Tuning a helical minibinder against an Hpt domain

The starting design is an 88-residue minibinder that rests two helices against an Hpt domain-containing protein from Planctomycetota.

Target: MPPVESNRTYERNRVVSKNRTGDASMSIPEKLVSDLIAEDPDMIDIVEEFVATLSNRVGEFQEAHEKLDWELLATLAHRLKGAGGSYGYGPLSELGAEMETAFRQQQAEQFQQWMQQLERLAQAARKGLEGAT

Starting design: SEEDLEEDFEEYMEVAIKAAEKMKEGNKEKAVRVLYKLFKNFYERALESGEPNAEEYIEKFKDFLEELIDAFPDEELKELFREMLEEG

The two are predicted to dock like this:
Amino acid sequence: MPPVESNRTYERNRVVSKNRTGDASMSIPEKLVSDLIAEDPDMIDIVEEFVATLSNRVGEFQEAHEKLDWELLATLAHRLKGAGGSYGYGPLSELGAEMETAFRQQQAEQFQQWMQQLERLAQAARKGLEGAT
Amino acid sequence: SEEDLEEDFEEYMEVAIKAAEKMKEGNKEKAVRVLYKLFKNFYERALESGEPNAEEYIEKFKDFLEELIDAFPDEELKELFREMLEEG
């Protein structure tokens, strides 16, 4: 009976980053692949549906921010945190968590930076889908 | 809030159902591994919520995943999922 190596976590879980010294807001990878696709490439259809929603979510955040609707902002951030986790995108979940904490304290000083990060993560996720097909 | 936790629970169930459909297509072991990944992710989120009923939702999600797997008469899949739960 052969010794079976552990089913190690996917090397693609790590952020694919260039060797850069940019600030934290600019450390987003060019390509981001869902943990679910890493486990099973056939999940791509399901994950594509989620990724397609990300641009609409940016708009929802912007509308809520214009109204200073802190409860809605926190709810939107919580939903991004949850959906990021359930669809296998840790960085999206982390961004949602950061925003949720701030919005519950009625703080939005970094709002434009967060929207830029969300847009860049959405672009990276779309590029990750192209590489998987 | 408990409403947020319930919303998370429903979303994870929805993704789990989609992943379980892969078992019908013959990629059963990978689908079970996806279900386990979903369980771990939900487990962490439920605990982070701080809600007093988080453990109840964790147990409900585990039971739901087991029901999805049990719908397929394949004892190896049930054992694979249980082994992953024990490994942590």
């Amino acid at each position: 009976m052969p010794p079976v190596e552990s089913n190690r976590t996917y090397e693609r879980n790590r952020v694919v980053s260039k060797n850069r010294t940019g600030d934290a807001s600019m450390s987003i990878p060019e390509k981001l692949v869902s943990d679910l696709i890493a486990e099973d490439p056939d999940m791509i259809d399901i994950v594509e549906e989620f990724v397609a929603t990300l641009s609409n979510r940016v708009g929802e955040f912007q509308e809520a921010h214009e109204k200073l609707d802190w409860e809605l902002l926190a709810t939107l951030a919580h939903r991004l945190k949850g959906a990021g986790g359930s669809y296998g995108y840790g960085p999206l979940s982390e961004l949602g968590a950061e925003m949720e904490t701030a919005f519950r304290q009625q703080q939005a000083e970094q709002f434009q930076q967060w929207m830029q990060q969300l847009e860049r993560l959405a672009q990276a996720a779309r590029k990750g889908l192209e590489g998987a097909t | 809030s408990e409403e947020d936790l319930e919303e998370d629970f429903e979303e994870y169930m929805e993704v789990a159902i989609k992943a379980a459909e892969k078992m019908k297509e013959g990629n059963k072991e990978k689908a079970v591994r996806v279900l386990y990944k979903l369980f771990k992710n939900f487990y962490e989120r439920a605990l982070e919520s701080g809600e007093p009923n988080a453990e109840e939702y964790i147990e409900k999600f585990k039971d739901f995943l087991e029901e999805l797997i049990d719908a397929f008469p394949d004892e190896e899949l049930k054992e694979l999922f249980r082994e992953m739960l024990e490994e942590g």

The binder's first helix runs from the target's His78 and Arg79, past Ser86 and Tyr87, to Met43 and Ile46. Its second helix meets the target around Asp35, Leu36 and Asp40, and at Lys81 and Gly85. All structures and outcomes here come from computational predictions, not measurements.

Can R33N be regarded as beneficial for binding? No, it is predicted to be inconsequential. The binder's Arg33 only grazes the target's Glu39, whereas Asn hydrogen-bonds to it and packs against it. Losses at binder Tyr12, Lys22 and Leu38 may offset that gain. The starting design remains the running best.

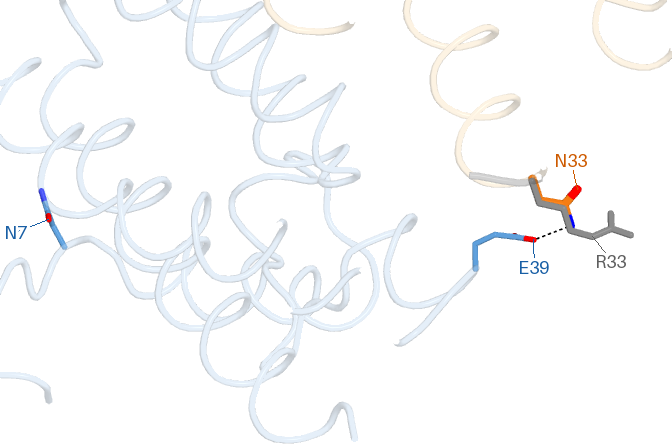
R33N near target Asn7 and Glu39, with the old side chain gray, the new one orange and target residues blue. Here and below, any dashes link polar atoms that lie close in one sampled model; only those that persist from model to model count as bonds in the text.

Is K18R good or bad for predicted binding? Good, and it becomes the running best. Like Lys, Arg packs on the target's Ile46 and forms a salt bridge with Glu49, though a hydrogen bond to Tyr87 drops out here. Its broader charged group may suit Glu49 better, and new contacts from binder Asp4 and Val34 could also help.

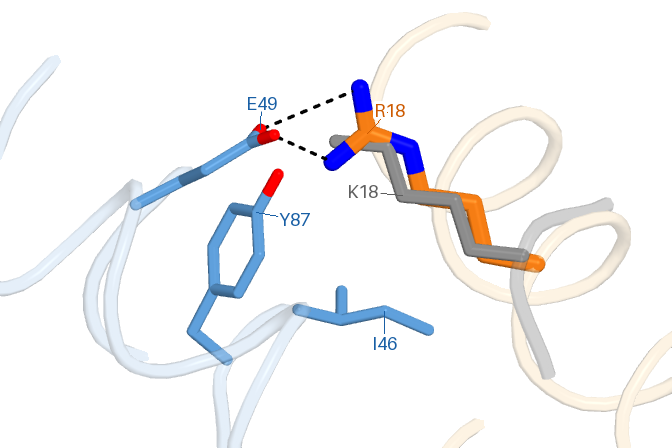
K18R with target Ile46, Glu49 and Tyr87.

Does K37I give better affinity than the running best? Yes, far better predicted affinity, and it is carried forward. Lys37, on the second helix, forms a salt bridge with the target's Asp35. Ile gives that up but packs against Asp35, Leu36 and Glu39. Covering Leu36 and the carbon stems of its acidic neighbors seems worth more than the charge pair.

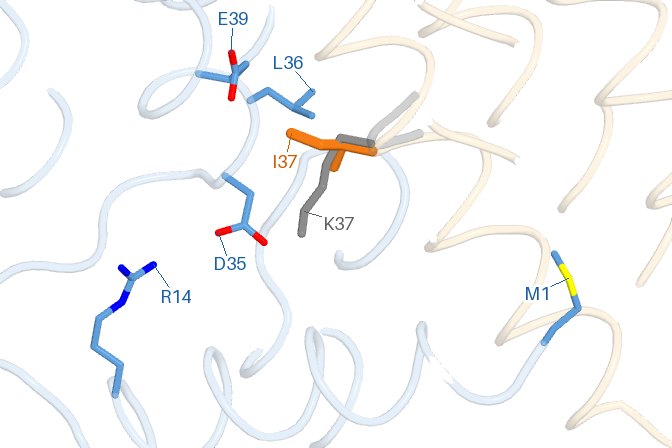
K37I with target Met1, Arg14, Asp35, Leu36 and Glu39.

With Arg18 and Ile37 in place, does R33N gain or lose affinity? It loses predicted affinity, so Arg33 stays. Arg now packs against the target's Glu39; Asn does too, and adds a hydrogen bond. The contacts do not explain the loss, but evidently a change can fare differently as its surroundings evolve.

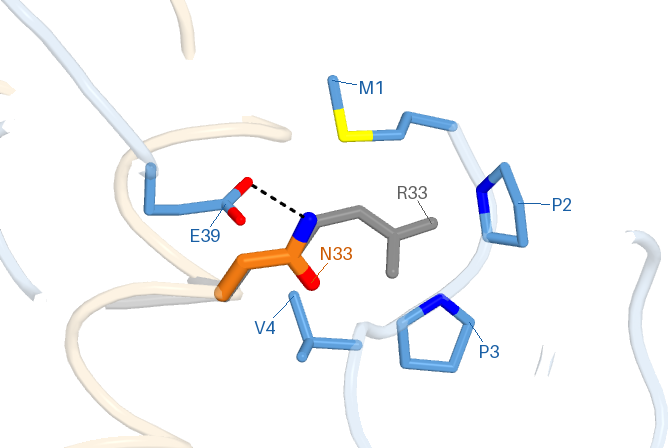
R33N, with the old binder laid onto the new pose, near target Met1, Pro2, Pro3, Val4 and Glu39.

Is it true that D4L changes predicted binding very little? True, and the running best stands. Asp4, early in the first helix, forms a salt bridge with the target's Arg104 but sits near the like-charged Glu100. Leu removes both attraction and repulsion, which may cancel, and keeps the packing and backbone hydrogen bond with His78.

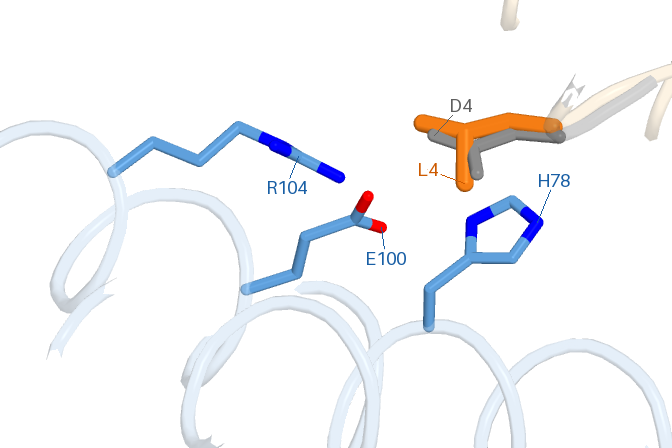
D4L with target His78, Glu100 and Arg104.

Should I prioritize V15N when choosing binders to make? No, predicted binding falls steeply. Val15, midway along the first helix, packs on the target's Ser86 and Tyr87. With Asn, the binder cannot be placed reliably, so there are no new contacts to read. A polar amide is probably a poor substitute for this nonpolar packing.

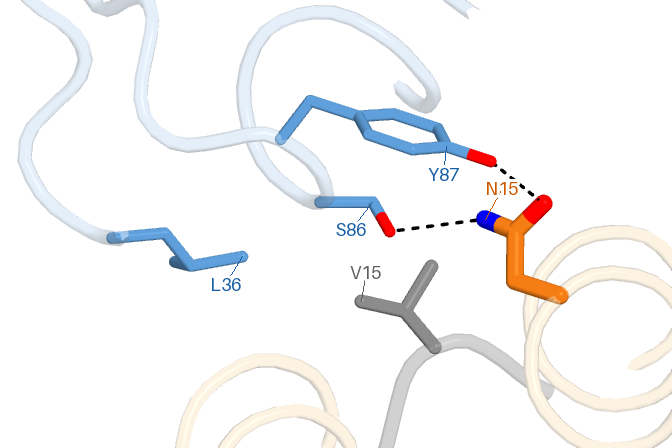
V15N with target Leu36, Ser86 and Tyr87.

Can R18S be counted as beneficial? No, it is predicted to be detrimental. Ser still touches the target's Ile46 but loses the salt bridge to Glu49. Taken with Lys and Arg, this suggests the position needs both reach and positive charge.

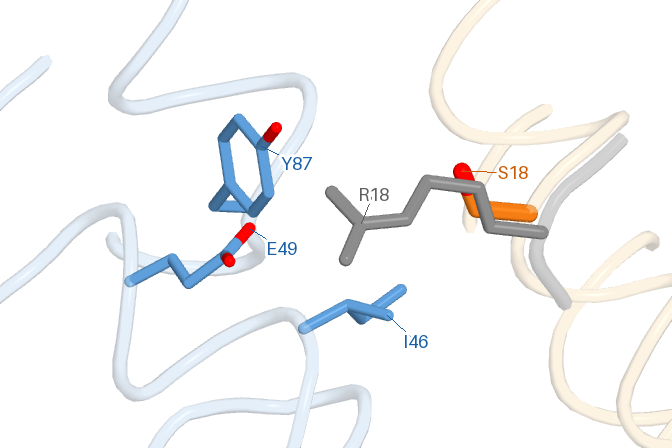
R18S with target Ile46, Glu49 and Tyr87.

Is K30L good or bad for binding? Bad, by prediction. Both side chains pack on Asp40 in a target loop. No salt bridge is lost, but a positive residue may simply be a better neighbor for this acidic stretch.

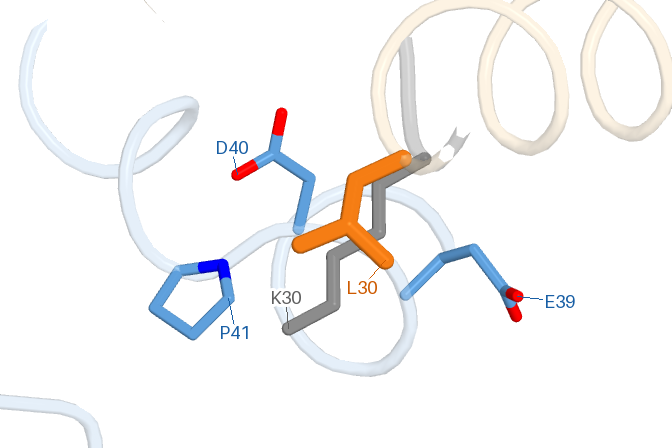
K30L with target Glu39, Asp40 and Pro41.

Does Y12N improve on the running best's affinity? No, predicted affinity is far poorer. Tyr12 lies over the target's Gly85 and Ser86 and hydrogen-bonds to the Ser86 backbone. Asn still bonds to Ser86 but leaves Gly85, while binder Asp8 and Val15 also lose contacts. Glycine has no side chain, so it likely offers a flat surface that a ring covers well.

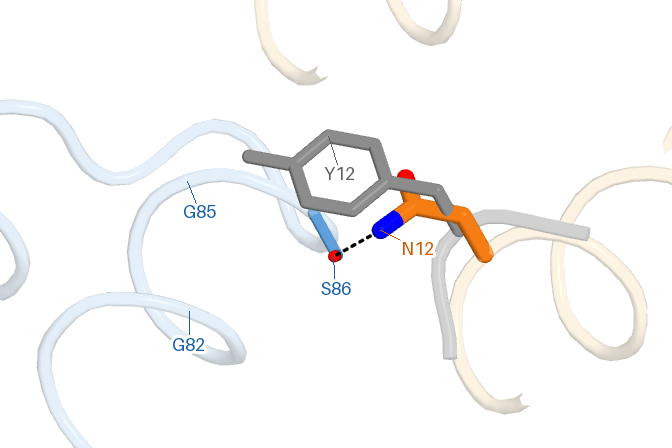
Y12N with target Gly82, Gly85 and Ser86.

Does the G26R variant gain or lose affinity? It loses a great deal of predicted affinity. Gly26, in a binder loop, just brushes the target's Asp42, and Arg packs against it. That added contact does not account for the drop. Perhaps the loop needs a backbone shape that glycine adopts more easily.

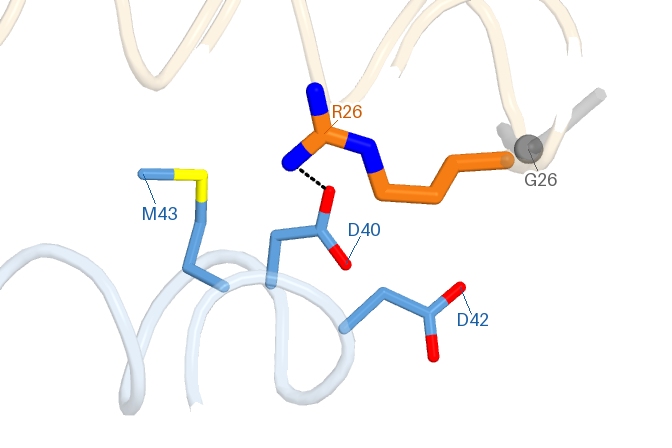
G26R with target Asp40, Asp42 and Met43.

Is it true that V34N makes little difference? False; predicted binding deteriorates sharply. Val34, on the second helix, packs on the target's Glu39 and Met43. Asn keeps Glu39, touches Leu36 and hydrogen-bonds to its backbone, but lets go of Met43. The new bond apparently cannot repay the lost hydrophobic contact.

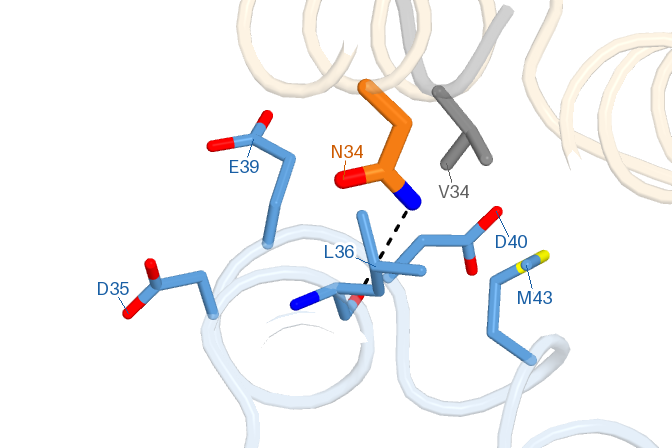
V34N with target Asp35, Leu36, Glu39, Asp40 and Met43.

Should I prioritize Y12E? No, modelled binding falls a long way. Like Asn, Glu hydrogen-bonds to the target's Ser86 and leaves Gly85. Binder Glu48 gains a salt bridge to target Lys81, but binder Asp4, Val15 and Ile37 lose contacts. Both replacements point to the value of Tyr's ring.

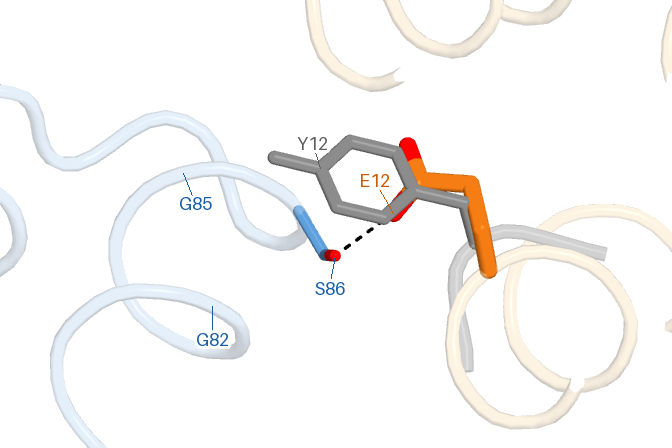
Y12E with target Gly82, Gly85 and Ser86.

Can A19V be regarded as beneficial? Yes, it is predicted to be, and it joins Arg18 and Ile37 in the running best. Ala and Val both pack on the target's Met43. The partner is unchanged, so the two extra methyl groups probably fill the space beside it more snugly.

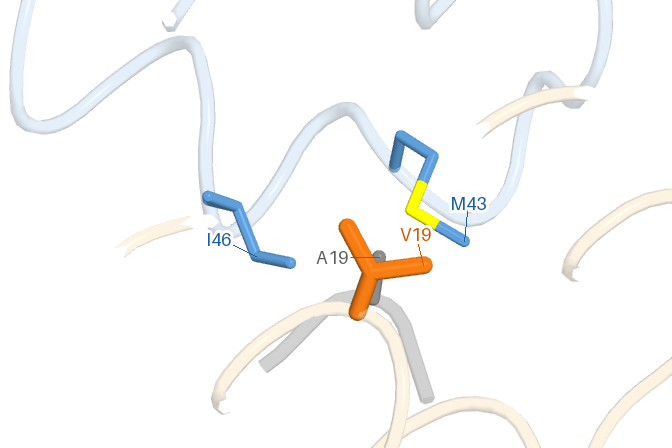
A19V with target Met43 and Ile46.

With Val19 present, is D4L good or bad for binding? Neither, by prediction, so Asp4 stays. Leu again keeps the contacts with the target's His78 while shedding both the Arg104 salt bridge and the repulsion from Glu100.

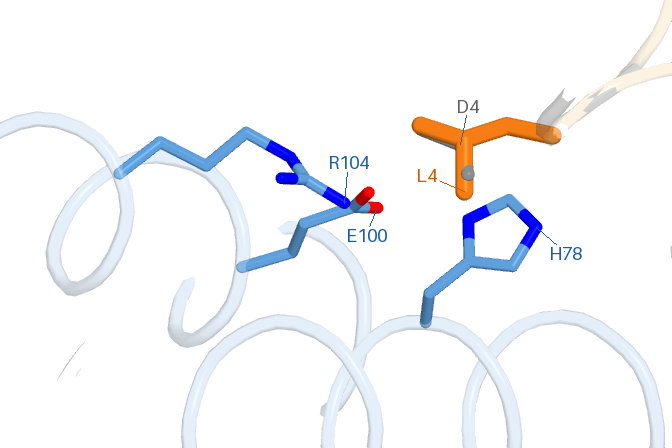
D4L with target His78, Glu100 and Arg104.

Does E44K give better affinity than the running best? No, predicted affinity is about equal, and the change is not kept. Neither Glu nor Lys at this second-helix position holds a lasting contact with the target, which may be why reversing the charge matters so little.

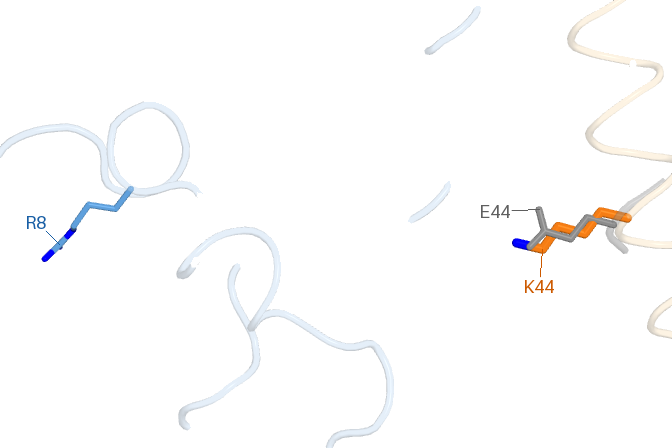
E44K with target Arg8.

Does the V34L variant gain or lose affinity? It loses predicted affinity. Val34 here packs on the target's Leu36, Glu39 and Met43. Leu keeps these and adds Asp40, while binder Met23 comes to touch Met43. More contact is not necessarily a better fit: with the Asn result, this suggests the site prefers something both nonpolar and compact.

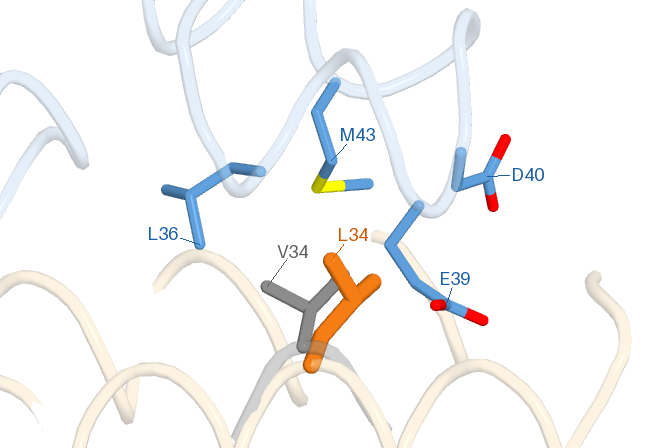
V34L with target Leu36, Glu39, Asp40 and Met43.

The best design overall carries K18R, A19V and K37I, and is predicted to bind far better than the start, with a confidently modelled interface.

Final design: SEEDLEEDFEEYMEVAIRVAEKMKEGNKEKAVRVLYILFKNFYERALESGEPNAEEYIEKFKDFLEELIDAFPDEELKELFREMLEEG

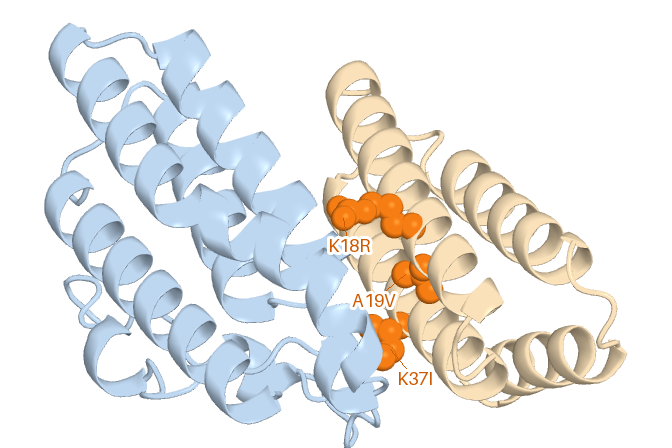
The final complex, with the target pale blue, the binder pale orange and the side chains that differ from the start as orange spheres.

For this target, the predictions favor a nonpolar center with positive charges alongside. On the binder, that means Tyr12 over the target's Gly85 and Ser86, Val15 against Ser86 and Tyr87, Val19 and Val34 against Met43, and Ile37 against Leu36. They also favor Arg18, which pairs with the target's Glu49 and in the final model hydrogen-bonds to Tyr87, along with Lys30 and Arg33 beside the target's Asp40 and Glu39. Binder positions 4 and 44 tolerate the changes tried.

The predictions argue against replacing the packing side chains at binder positions 12, 15 and 34 with Asn or similar polar residues, even for a new hydrogen bond. They also disfavor enlarging Val34, giving up the positive charge at 18 or 30, and putting Arg in place of the loop's Gly26.